User: The target is a winged helix-turn-helix domain-containing protein from Natrialbaceae: MTSDTSATLSPKEADEIQEKLDQGNEHRRNILSALVSAESDTLNTSEIRNRANVPSGSMNHYLVTLTEWGILEETGEREYSQGGGRKARVWRLSEKGEEFVEEYSDALTPPKGAATAERVTALENRIEDLEDETRKRRKTIVEILKVIAESQDKQTQQQVSEIVTNADL
The starting design is an 83-residue minibinder: DILTDEMIDKLKEFVAEVKEAAEDEKFGQEDFDDMMDEFGEFIWEEYVKDFSEEERDEMMDFMIDFDRAVRALFEEARRRRRR

A model of the two together, with the target as the first chain:
Amino acid sequence: MTSDTSATLSPKEADEIQEKLDQGNEHRRNILSALVSAESDTLNTSEIRNRANVPSGSMNHYLVTLTEWGILEETGEREYSQGGGRKARVWRLSEKGEEFVEEYSDALTPPKGAATAERVTALENRIEDLEDETRKRRKTIVEILKVIAESQDKQTQQQVSEIVTNADL
Amino acid sequence: DILTDEMIDKLKEFVAEVKEAAEDEKFGQEDFDDMMDEFGEFIWEEYVKDFSEEERDEMMDFMIDFDRAVRALFEEARRRRRR
Repeated sequence: MTSDTSATLSPKEADEIQEKLDQGNEHRRNILSALVSAESDTLNTSEIRNRANVPSGSMNHYLVTLTEWGILEETGEREYSQGGGRKARVWRLSEKGEEFVEEYSDALTPPKGAATAERVTALENRIEDLEDETRKRRKTIVEILKVIAESQDKQTQQQVSEIVTNADL
Repeated sequence: DILTDEMIDKLKEFVAEVKEAAEDEKFGQEDFDDMMDEFGEFIWEEYVKDFSEEERDEMMDFMIDFDRAVRALFEEARRRRRR
């Protein structure tokens, strides 16, 4: 039932959402800020991407996880994007999302420069994750090269491999 | 592991679509971004939504690197067309 989810945001839910936003990168915060700042109640995916400056390859991940947290929802409509002939999903804050941004507006501000014990713990966990990610990225590069290699000339394959390997890690 | 043979076929199909679209001189960065967004939605709906949290994170990292790789192909095709 799409209309019968609990609309009341509990303090525990709000604290959990705020903690997740504080421990992640800026993209989810920027998505929420874009929706708060919009002149309309909705934005399509292309509008959100441009306003929040989110890499297109990761857009769906952030939109879906915000939806799973209960603070974002699809309207069910689609609109032509700025790029032309493709239709983009249209998004809005859920009722819980509106409560969250209204009551916890500081959560949309980037964390202050002073570290907290929670920030230090998050950084330590992030370092361990980055070590694992480095190992996984080598595996991912091989998989990407397999996808591309069968259809491309050798010079192009080398250029792509160099760009992917040399991109900021 | 996270990429099944079916998913790999879809990735190859997407690469082919980008190469074809890049032959149009009017196809720019925004058009590529829109194609990638649509593809990301498709991949999520067909395969990723049932993944574990760890597998979803792996797939996000893969899609970021895939975006970079395919973007390099699209930019190379544009350079060839300008000559």
Which site are we considering?

Model: It spans target Pro55 to Glu68, the basic Arg49, Arg86 and Arg89, and a helical surface including Arg137, Ile144, Ile148 and Ile163. All structures and binding outcomes here are computed, not measured. The starting binder cannot be placed reliably, so its contacts are unknown.

User: Comment on whether the binder substitutions E41D+W44Y+D67R, in helices 2 and 3, favour or disfavour predicted binding.

Model: They disfavour predicted binding, and no reliable pose shows why.

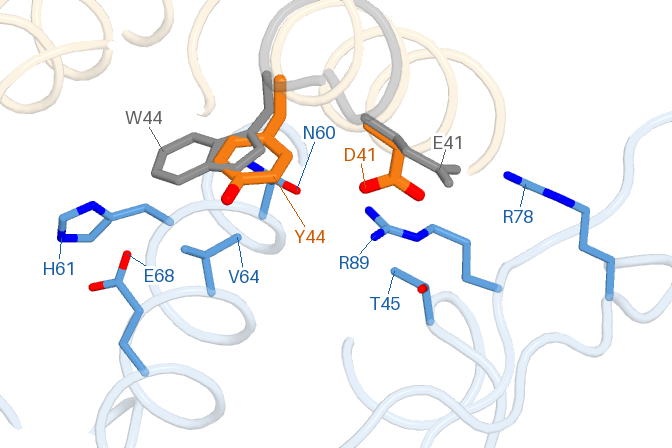
E41D+W44Y with target His61 and Arg89; old side chains are gray, new ones orange and target residues blue. Each close-up shows one of several predicted models, with close polar atoms joined by dashes; some don't hold up in repeat predictions, and the text doesn't count them.

User: Would E41K+D67E+R71V, in the same helices, be expected to bind differently from the start?

Model: Yes, more weakly, the predictions say. Placement remains uncertain.

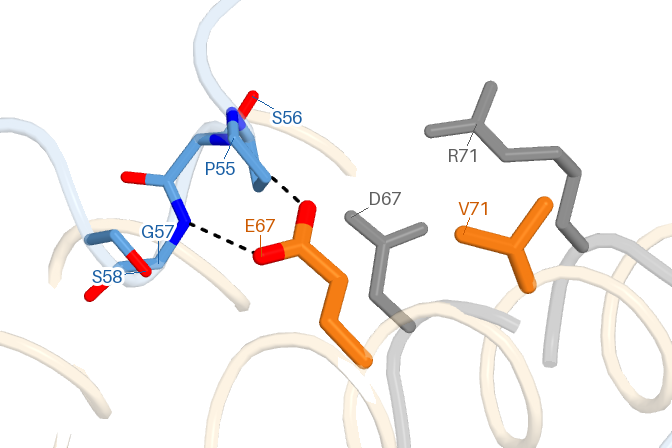
D67E+R71V with target Pro55 to Ser58.

User: Does D1W+D34Y+L73V, spanning the opening loop and helices 2 and 3, strengthen or weaken the modelled complex?

Model: It is predicted to weaken it, with no trustworthy contacts to interpret.

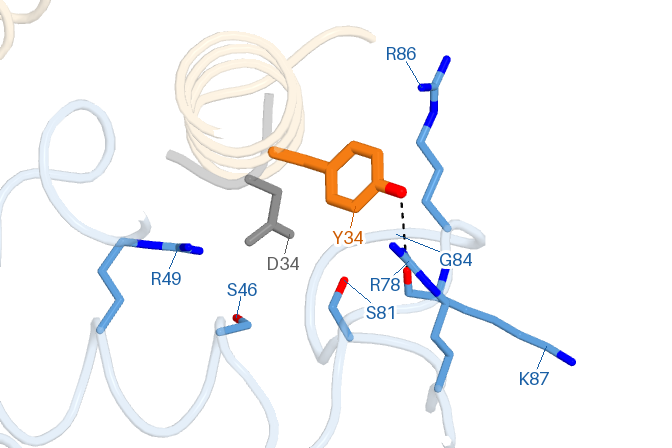
D34Y with target Arg49 and Ser81.

User: Is D33E+F62I+A72S, in helices 2 and 3, predicted to bind less or more avidly?

Model: Less avidly, as modelled, and still without a settled pose.

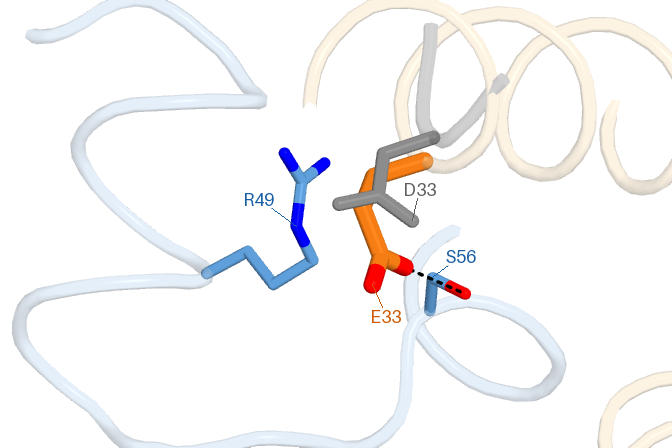
D33E with target Arg49 and Ser56.

User: Comment on whether D1L+L3N+M63N+D67H, in the opening loop and helix 3, favours or disfavours predicted binding.

Model: It is expected to do neither, and placement stays unresolved.

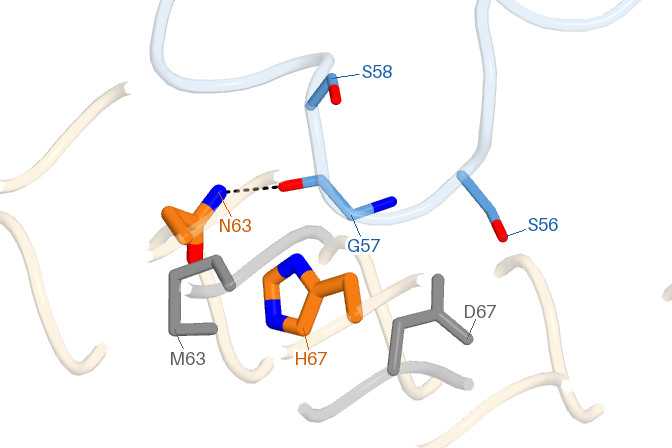
M63N+D67H with target Ser56 to Ser58.

User: Would E38D+E58D+R80K, in helices 2 and 3, alter computed binding?

Model: Yes, weaker binding is predicted, although every charge is preserved. The start remains the current lead.

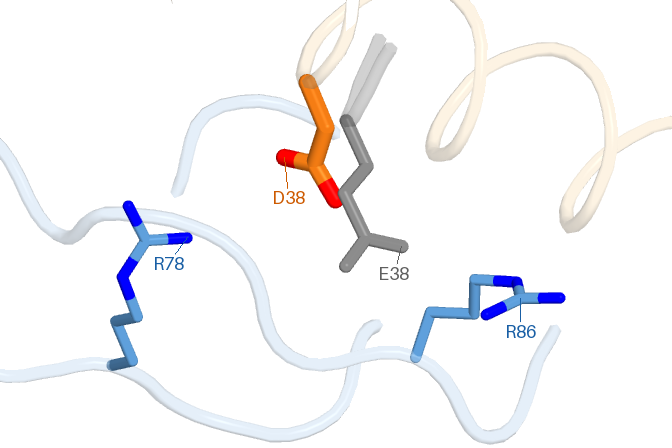
E38D with target Arg78 and Arg86.

User: Does A16R+M60L+D61L, in helices 1 and 3, strengthen or weaken the modelled complex?

Model: It greatly strengthens the predicted complex and becomes the current lead. A credible pose emerges: Leu60 rests against target Ser58 and His61, Leu61 grazes target Leu130 and Thr134, and Arg16 brushes target Ile148. The leucines may give helix 3 a more easily buried face, though no substitution is tested alone.

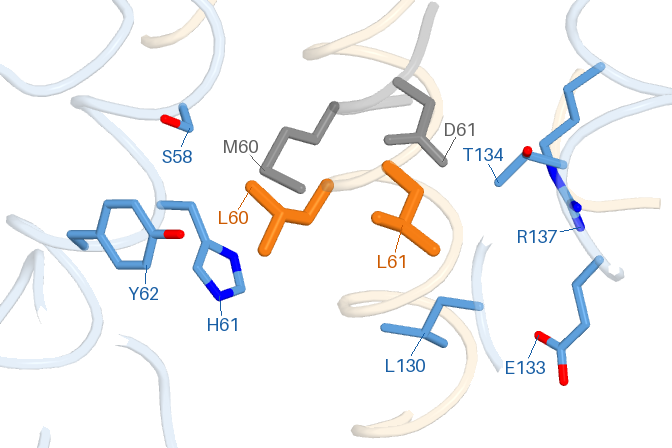
M60L+D61L with target Ser58, His61 and Leu130.

User: In helix 2, Asp37 pairs with target Arg49, and Glu41 with target Arg78 and Arg89. In helix 3, Glu76 lies near target Glu162. Is D37Q+E41D+E76D predicted to bind less or more avidly?

Model: About equally avidly, as modelled, so the lead stands. Gln37 hydrogen-bonds to target Arg49, Asp41 retains the bridge to target Arg89, and Asp76 still faces a like charge. Similar interactions probably replace the old ones.

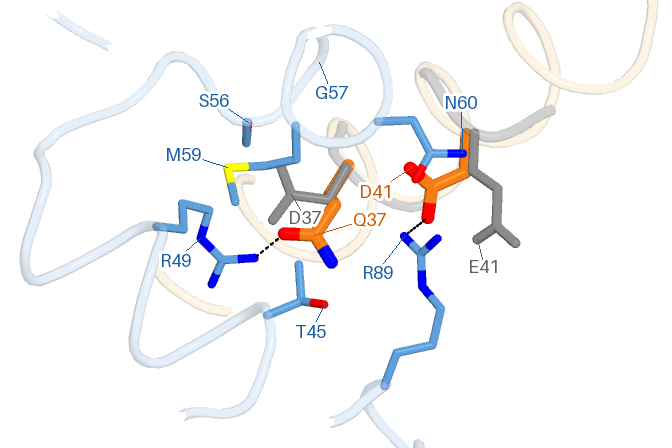
D37Q+E41D with target Arg49 and Arg89.

User: Glu30 in helix 2 and Asp57 and Glu58 in helix 3 form salt bridges with target Arg49, Arg126 and Arg137, respectively. Comment on whether E30F+D57T+E58Y favours or disfavours predicted binding.

Model: It strongly disfavours predicted binding, and the pose becomes unreliable. Removing these acids together probably costs too much attraction to the arginines.

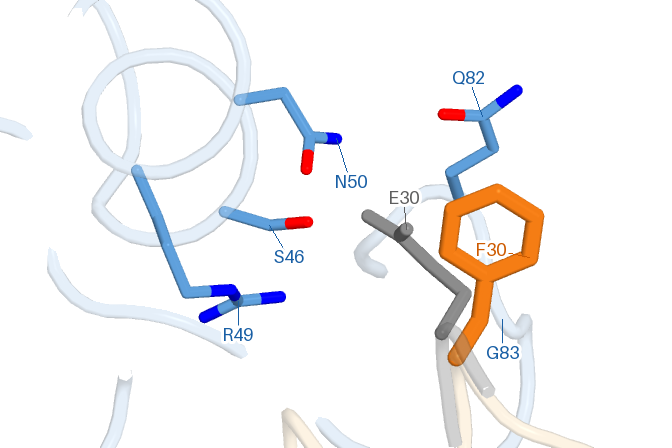
E30F with target Ser46, Arg49 and Asn50.

User: Leu11 in helix 1 meets target Ile144, and Asp34 pairs with target Arg49. Leu61 and Arg80 skim target Leu130 and Gln155, respectively. Would L11Y+D34E+L61F+R80M alter computed binding?

Model: No, essentially no difference is predicted, and it is not kept. Tyr11 still meets target Ile144 and Phe61 leans on target Leu130 and Arg137, but Glu34 lacks the salt bridge. Gains and losses may cancel.

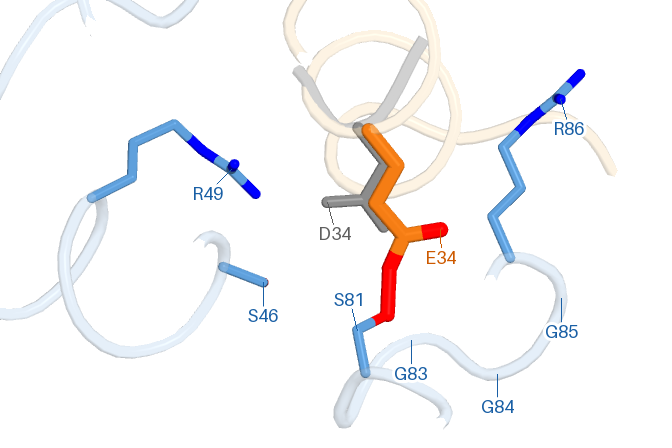
D34E with target Arg49 and Ser81.

User: Lys19 in helix 1 hydrogen-bonds to target Thr156. In helix 3, Arg56 pairs with target Glu68 and Leu60 contacts target His61. Does K19I+R56H+L60S strengthen or weaken the modelled complex?

Model: It sharply weakens the predicted complex, leaving no dependable pose. Losing the salt bridge or the leucine's nonpolar bulk could be responsible.

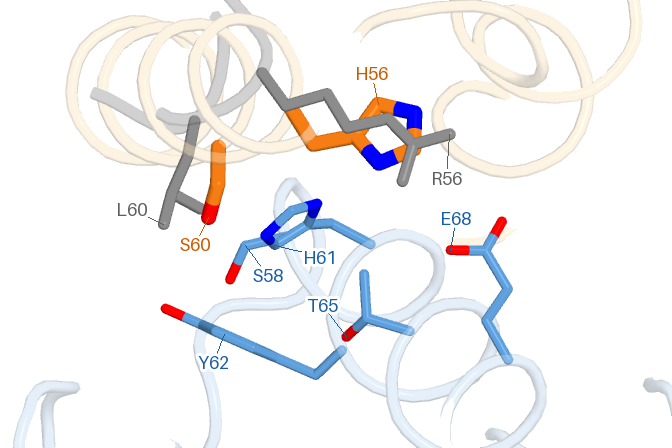
R56H+L60S with target His61 and Glu68.

User: Glu23 in helix 1 has no lasting contact, Asp37 pairs with target Arg49, Asp67 hydrogen-bonds to target Ser56 and Gly57, and Ala72 meets target Ile163. Is E23K+D37E+D67E+A72E predicted to bind less or more avidly?

Model: Far more avidly, as modelled, making it the current lead. Glu37 bridges to target Arg86, Glu67 hydrogen-bonds to the backbone of target Ser56 and Gly57, and Glu72 adds a hydrogen bond to target Asn166. Lys23 has no steady partner. Glutamate's longer reach may help, although D67E also appeared in an earlier setback, so the credit belongs to the set.

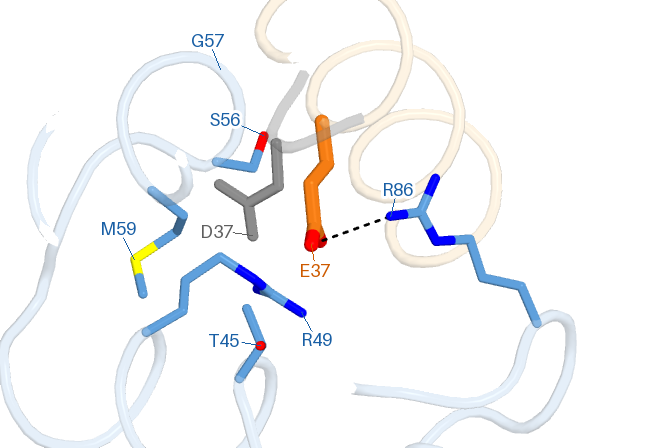
D37E with target Arg49, Ser56 and Arg86.

User: Gly40 in helix 2 grazes target Gly57. In helix 3, Arg68 hydrogen-bonds to target Ala167's backbone and Ala69 brushes target Ile141 and Leu145. Comment on whether G40R+R68L+A69M favours or disfavours predicted binding.

Model: It heavily disfavours predicted binding, and placement becomes uncertain. Enlarging the small residues may crowd the interface, and leucine's side chain cannot supply the hydrogen bond.

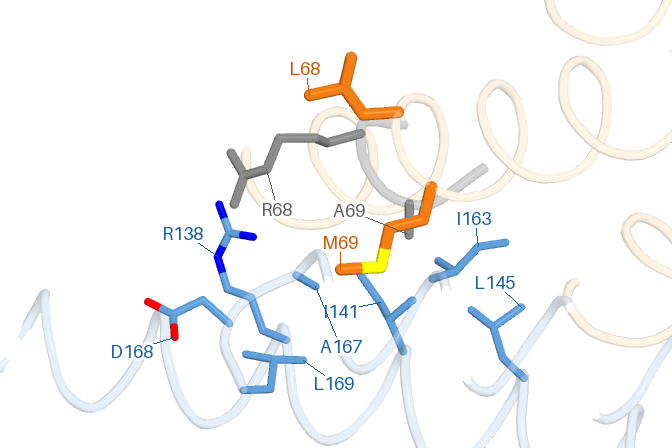
R68L+A69M with target Ile141, Leu145 and Ala167.

User: Along helix 3, Leu61 contacts target Arg137, Glu67 holds the backbone of target Ser56 and Gly57, and Leu73 meets target Ile163. Would L61E+E67Y+L73Q alter computed binding?

Model: Yes, much weaker binding is predicted, with no clear pose. Polar replacements for the leucines plausibly spoil packing, while tyrosine may not fit where glutamate did.

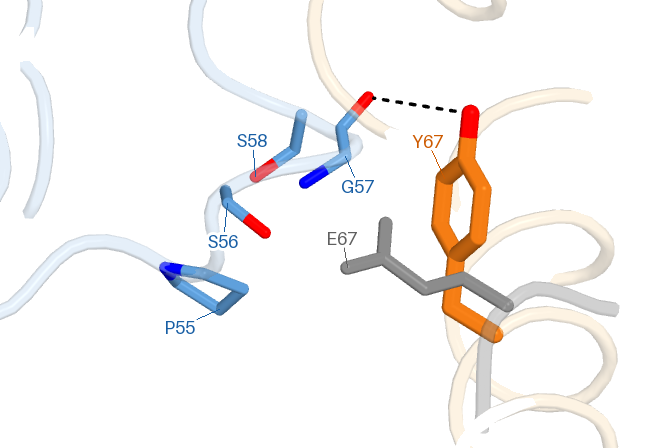
E67Y with target Pro55 to Ser58.

User: Leu11 and Lys19 contact target Ile144 and Ile148, respectively, while Glu53 in helix 3 skims target Lys20. Does L11M+K19V+E53K strengthen or weaken the modelled complex?

Model: It greatly weakens the predicted complex. Met11 keeps its partner, Val19 only grazes target Gln152 and Thr156, and Lys53 has no stable contact. Valine may be too short, but the contacts hardly explain so large a drop.

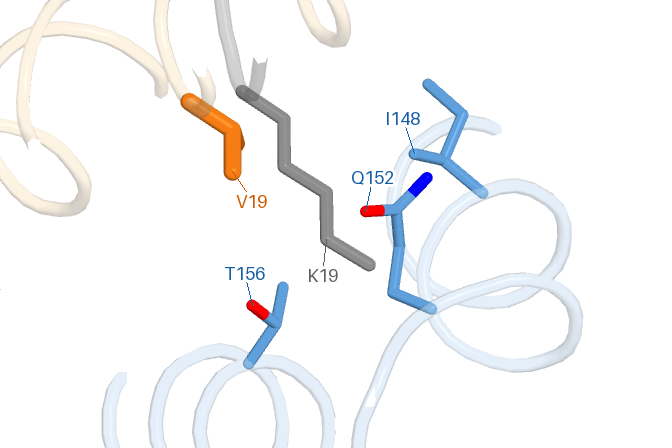
K19V with target Ile148, Gln152 and Thr156.

User: Leu3 brushes target Thr140, Asp33 lies against target Arg49 and Ser56, and Arg79 in helix 3 grazes target Asn166. Is L3K+D33E+R79A predicted to bind less or more avidly?

Model: Less avidly, as modelled. Glu33 keeps a hydrogen bond to target Ser56, but Lys3 and Ala79 lose touch. The pose shifts and packing is lost elsewhere, which may explain the decline.

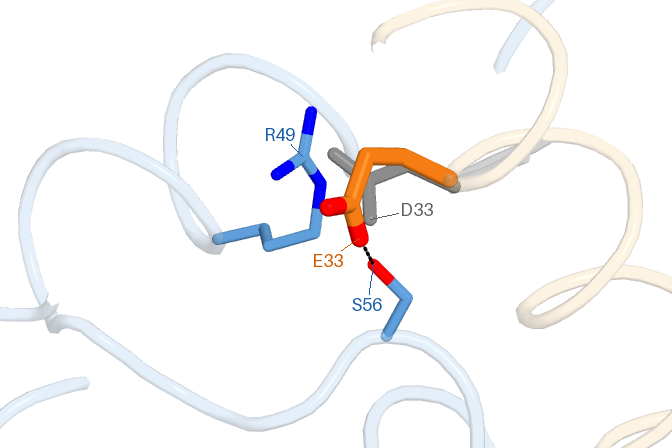
D33E with target Arg49 and Ser56, the old binder overlaid on the new pose.

User: Lys19 hydrogen-bonds to target Ile148's backbone, Glu76 touches target Gln159 near target Glu162, and neighbouring Ala77 has no steady partner. Comment on whether K19I+E76R+A77L favours or disfavours predicted binding.

Model: It favours predicted binding and becomes the current lead. Arg76 forms a salt bridge with target Glu162, Ile19 nestles against target Gln152 and Thr156, and Leu77 reaches target Thr156 and Gln159. Turning repulsion into attraction while adding packing is a likely reason. K19I also featured in a much poorer variant, so its companions or background seem to matter.

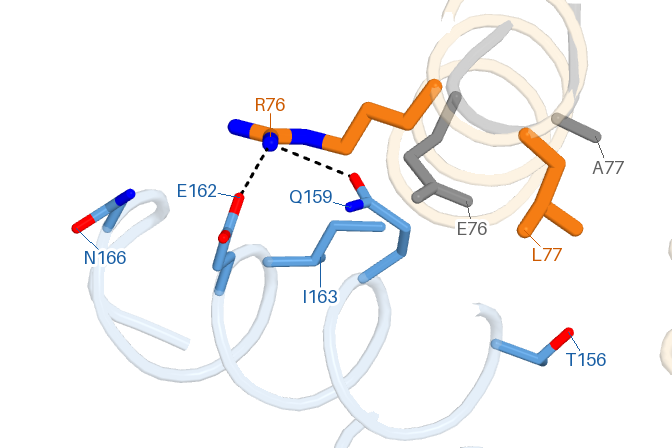
E76R+A77L with target Thr156, Gln159 and Glu162.

User: Met35 in helix 2 and Asp57 currently lack steady contacts, while Arg81 in helix 3 skims target Gln155. Would M35A+D57E+R81N alter computed binding?

Model: No, essentially no difference is predicted, so the lead stays. Glu57 gains a bridge to target Arg28, while the other two positions behave as before. That bridge may be too peripheral to matter.

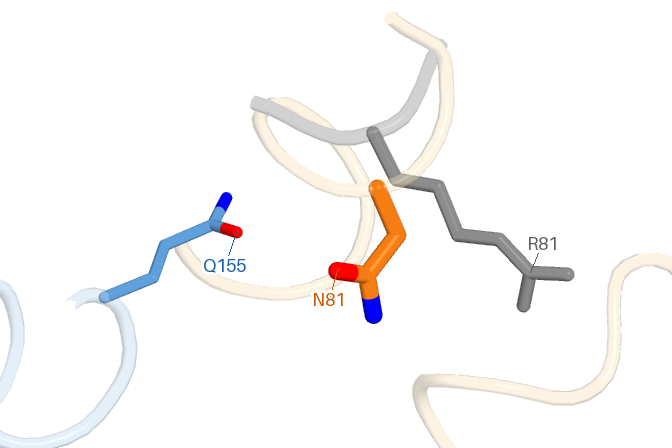
R81N with target Gln155.

User: Which design is best overall, and what does this target want?

Model: The best carries A16R+M60L+D61L, E23K+D37E+D67E+A72E and K19I+E76R+A77L, and is predicted to bind far better than the start: DILTDEMIDKLKEFVREVIEAAKDEKFGQEDFDDMMEEFGEFIWEEYVKDFSEEERDEMLLFMIDFERAVRELFERLRRRRRR

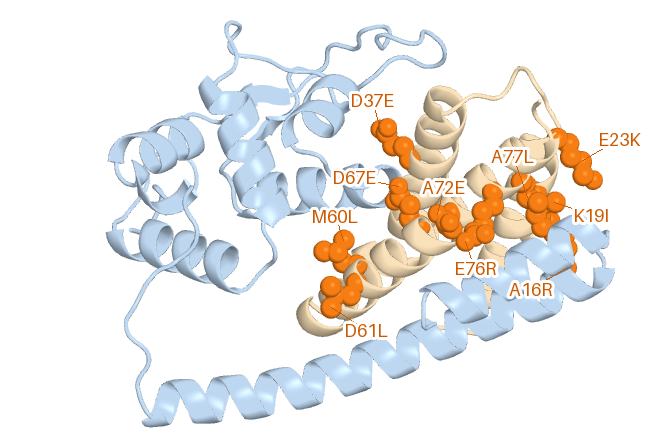
The final complex, target pale blue and binder pale orange, with side chains that differ from the start as orange spheres.

The predictions favour nonpolar side chains on binder helix 1: Ile8, Leu11 and Val15 cover the patch around target Ile144 and Ile148, and Ile19 extends the packing. On helix 2, they favour acids at 37, 38 and 41 facing target Arg49, Arg86 and Arg89, with Trp44 against target His61 and Val64.

On helix 3, they favour hydrophobic residues at 60, 61, 62, 66, 73 and 77, Glu67 at the backbone of target Ser56 and Gly57, and Arg56 and Arg76 opposite target Glu68 and Glu162.

They disfavour stripping several acids that face arginines, making the packing leucines polar, and enlarging binder Gly40 and Ala69. Because the substitutions come in groups, each positional preference remains an inference.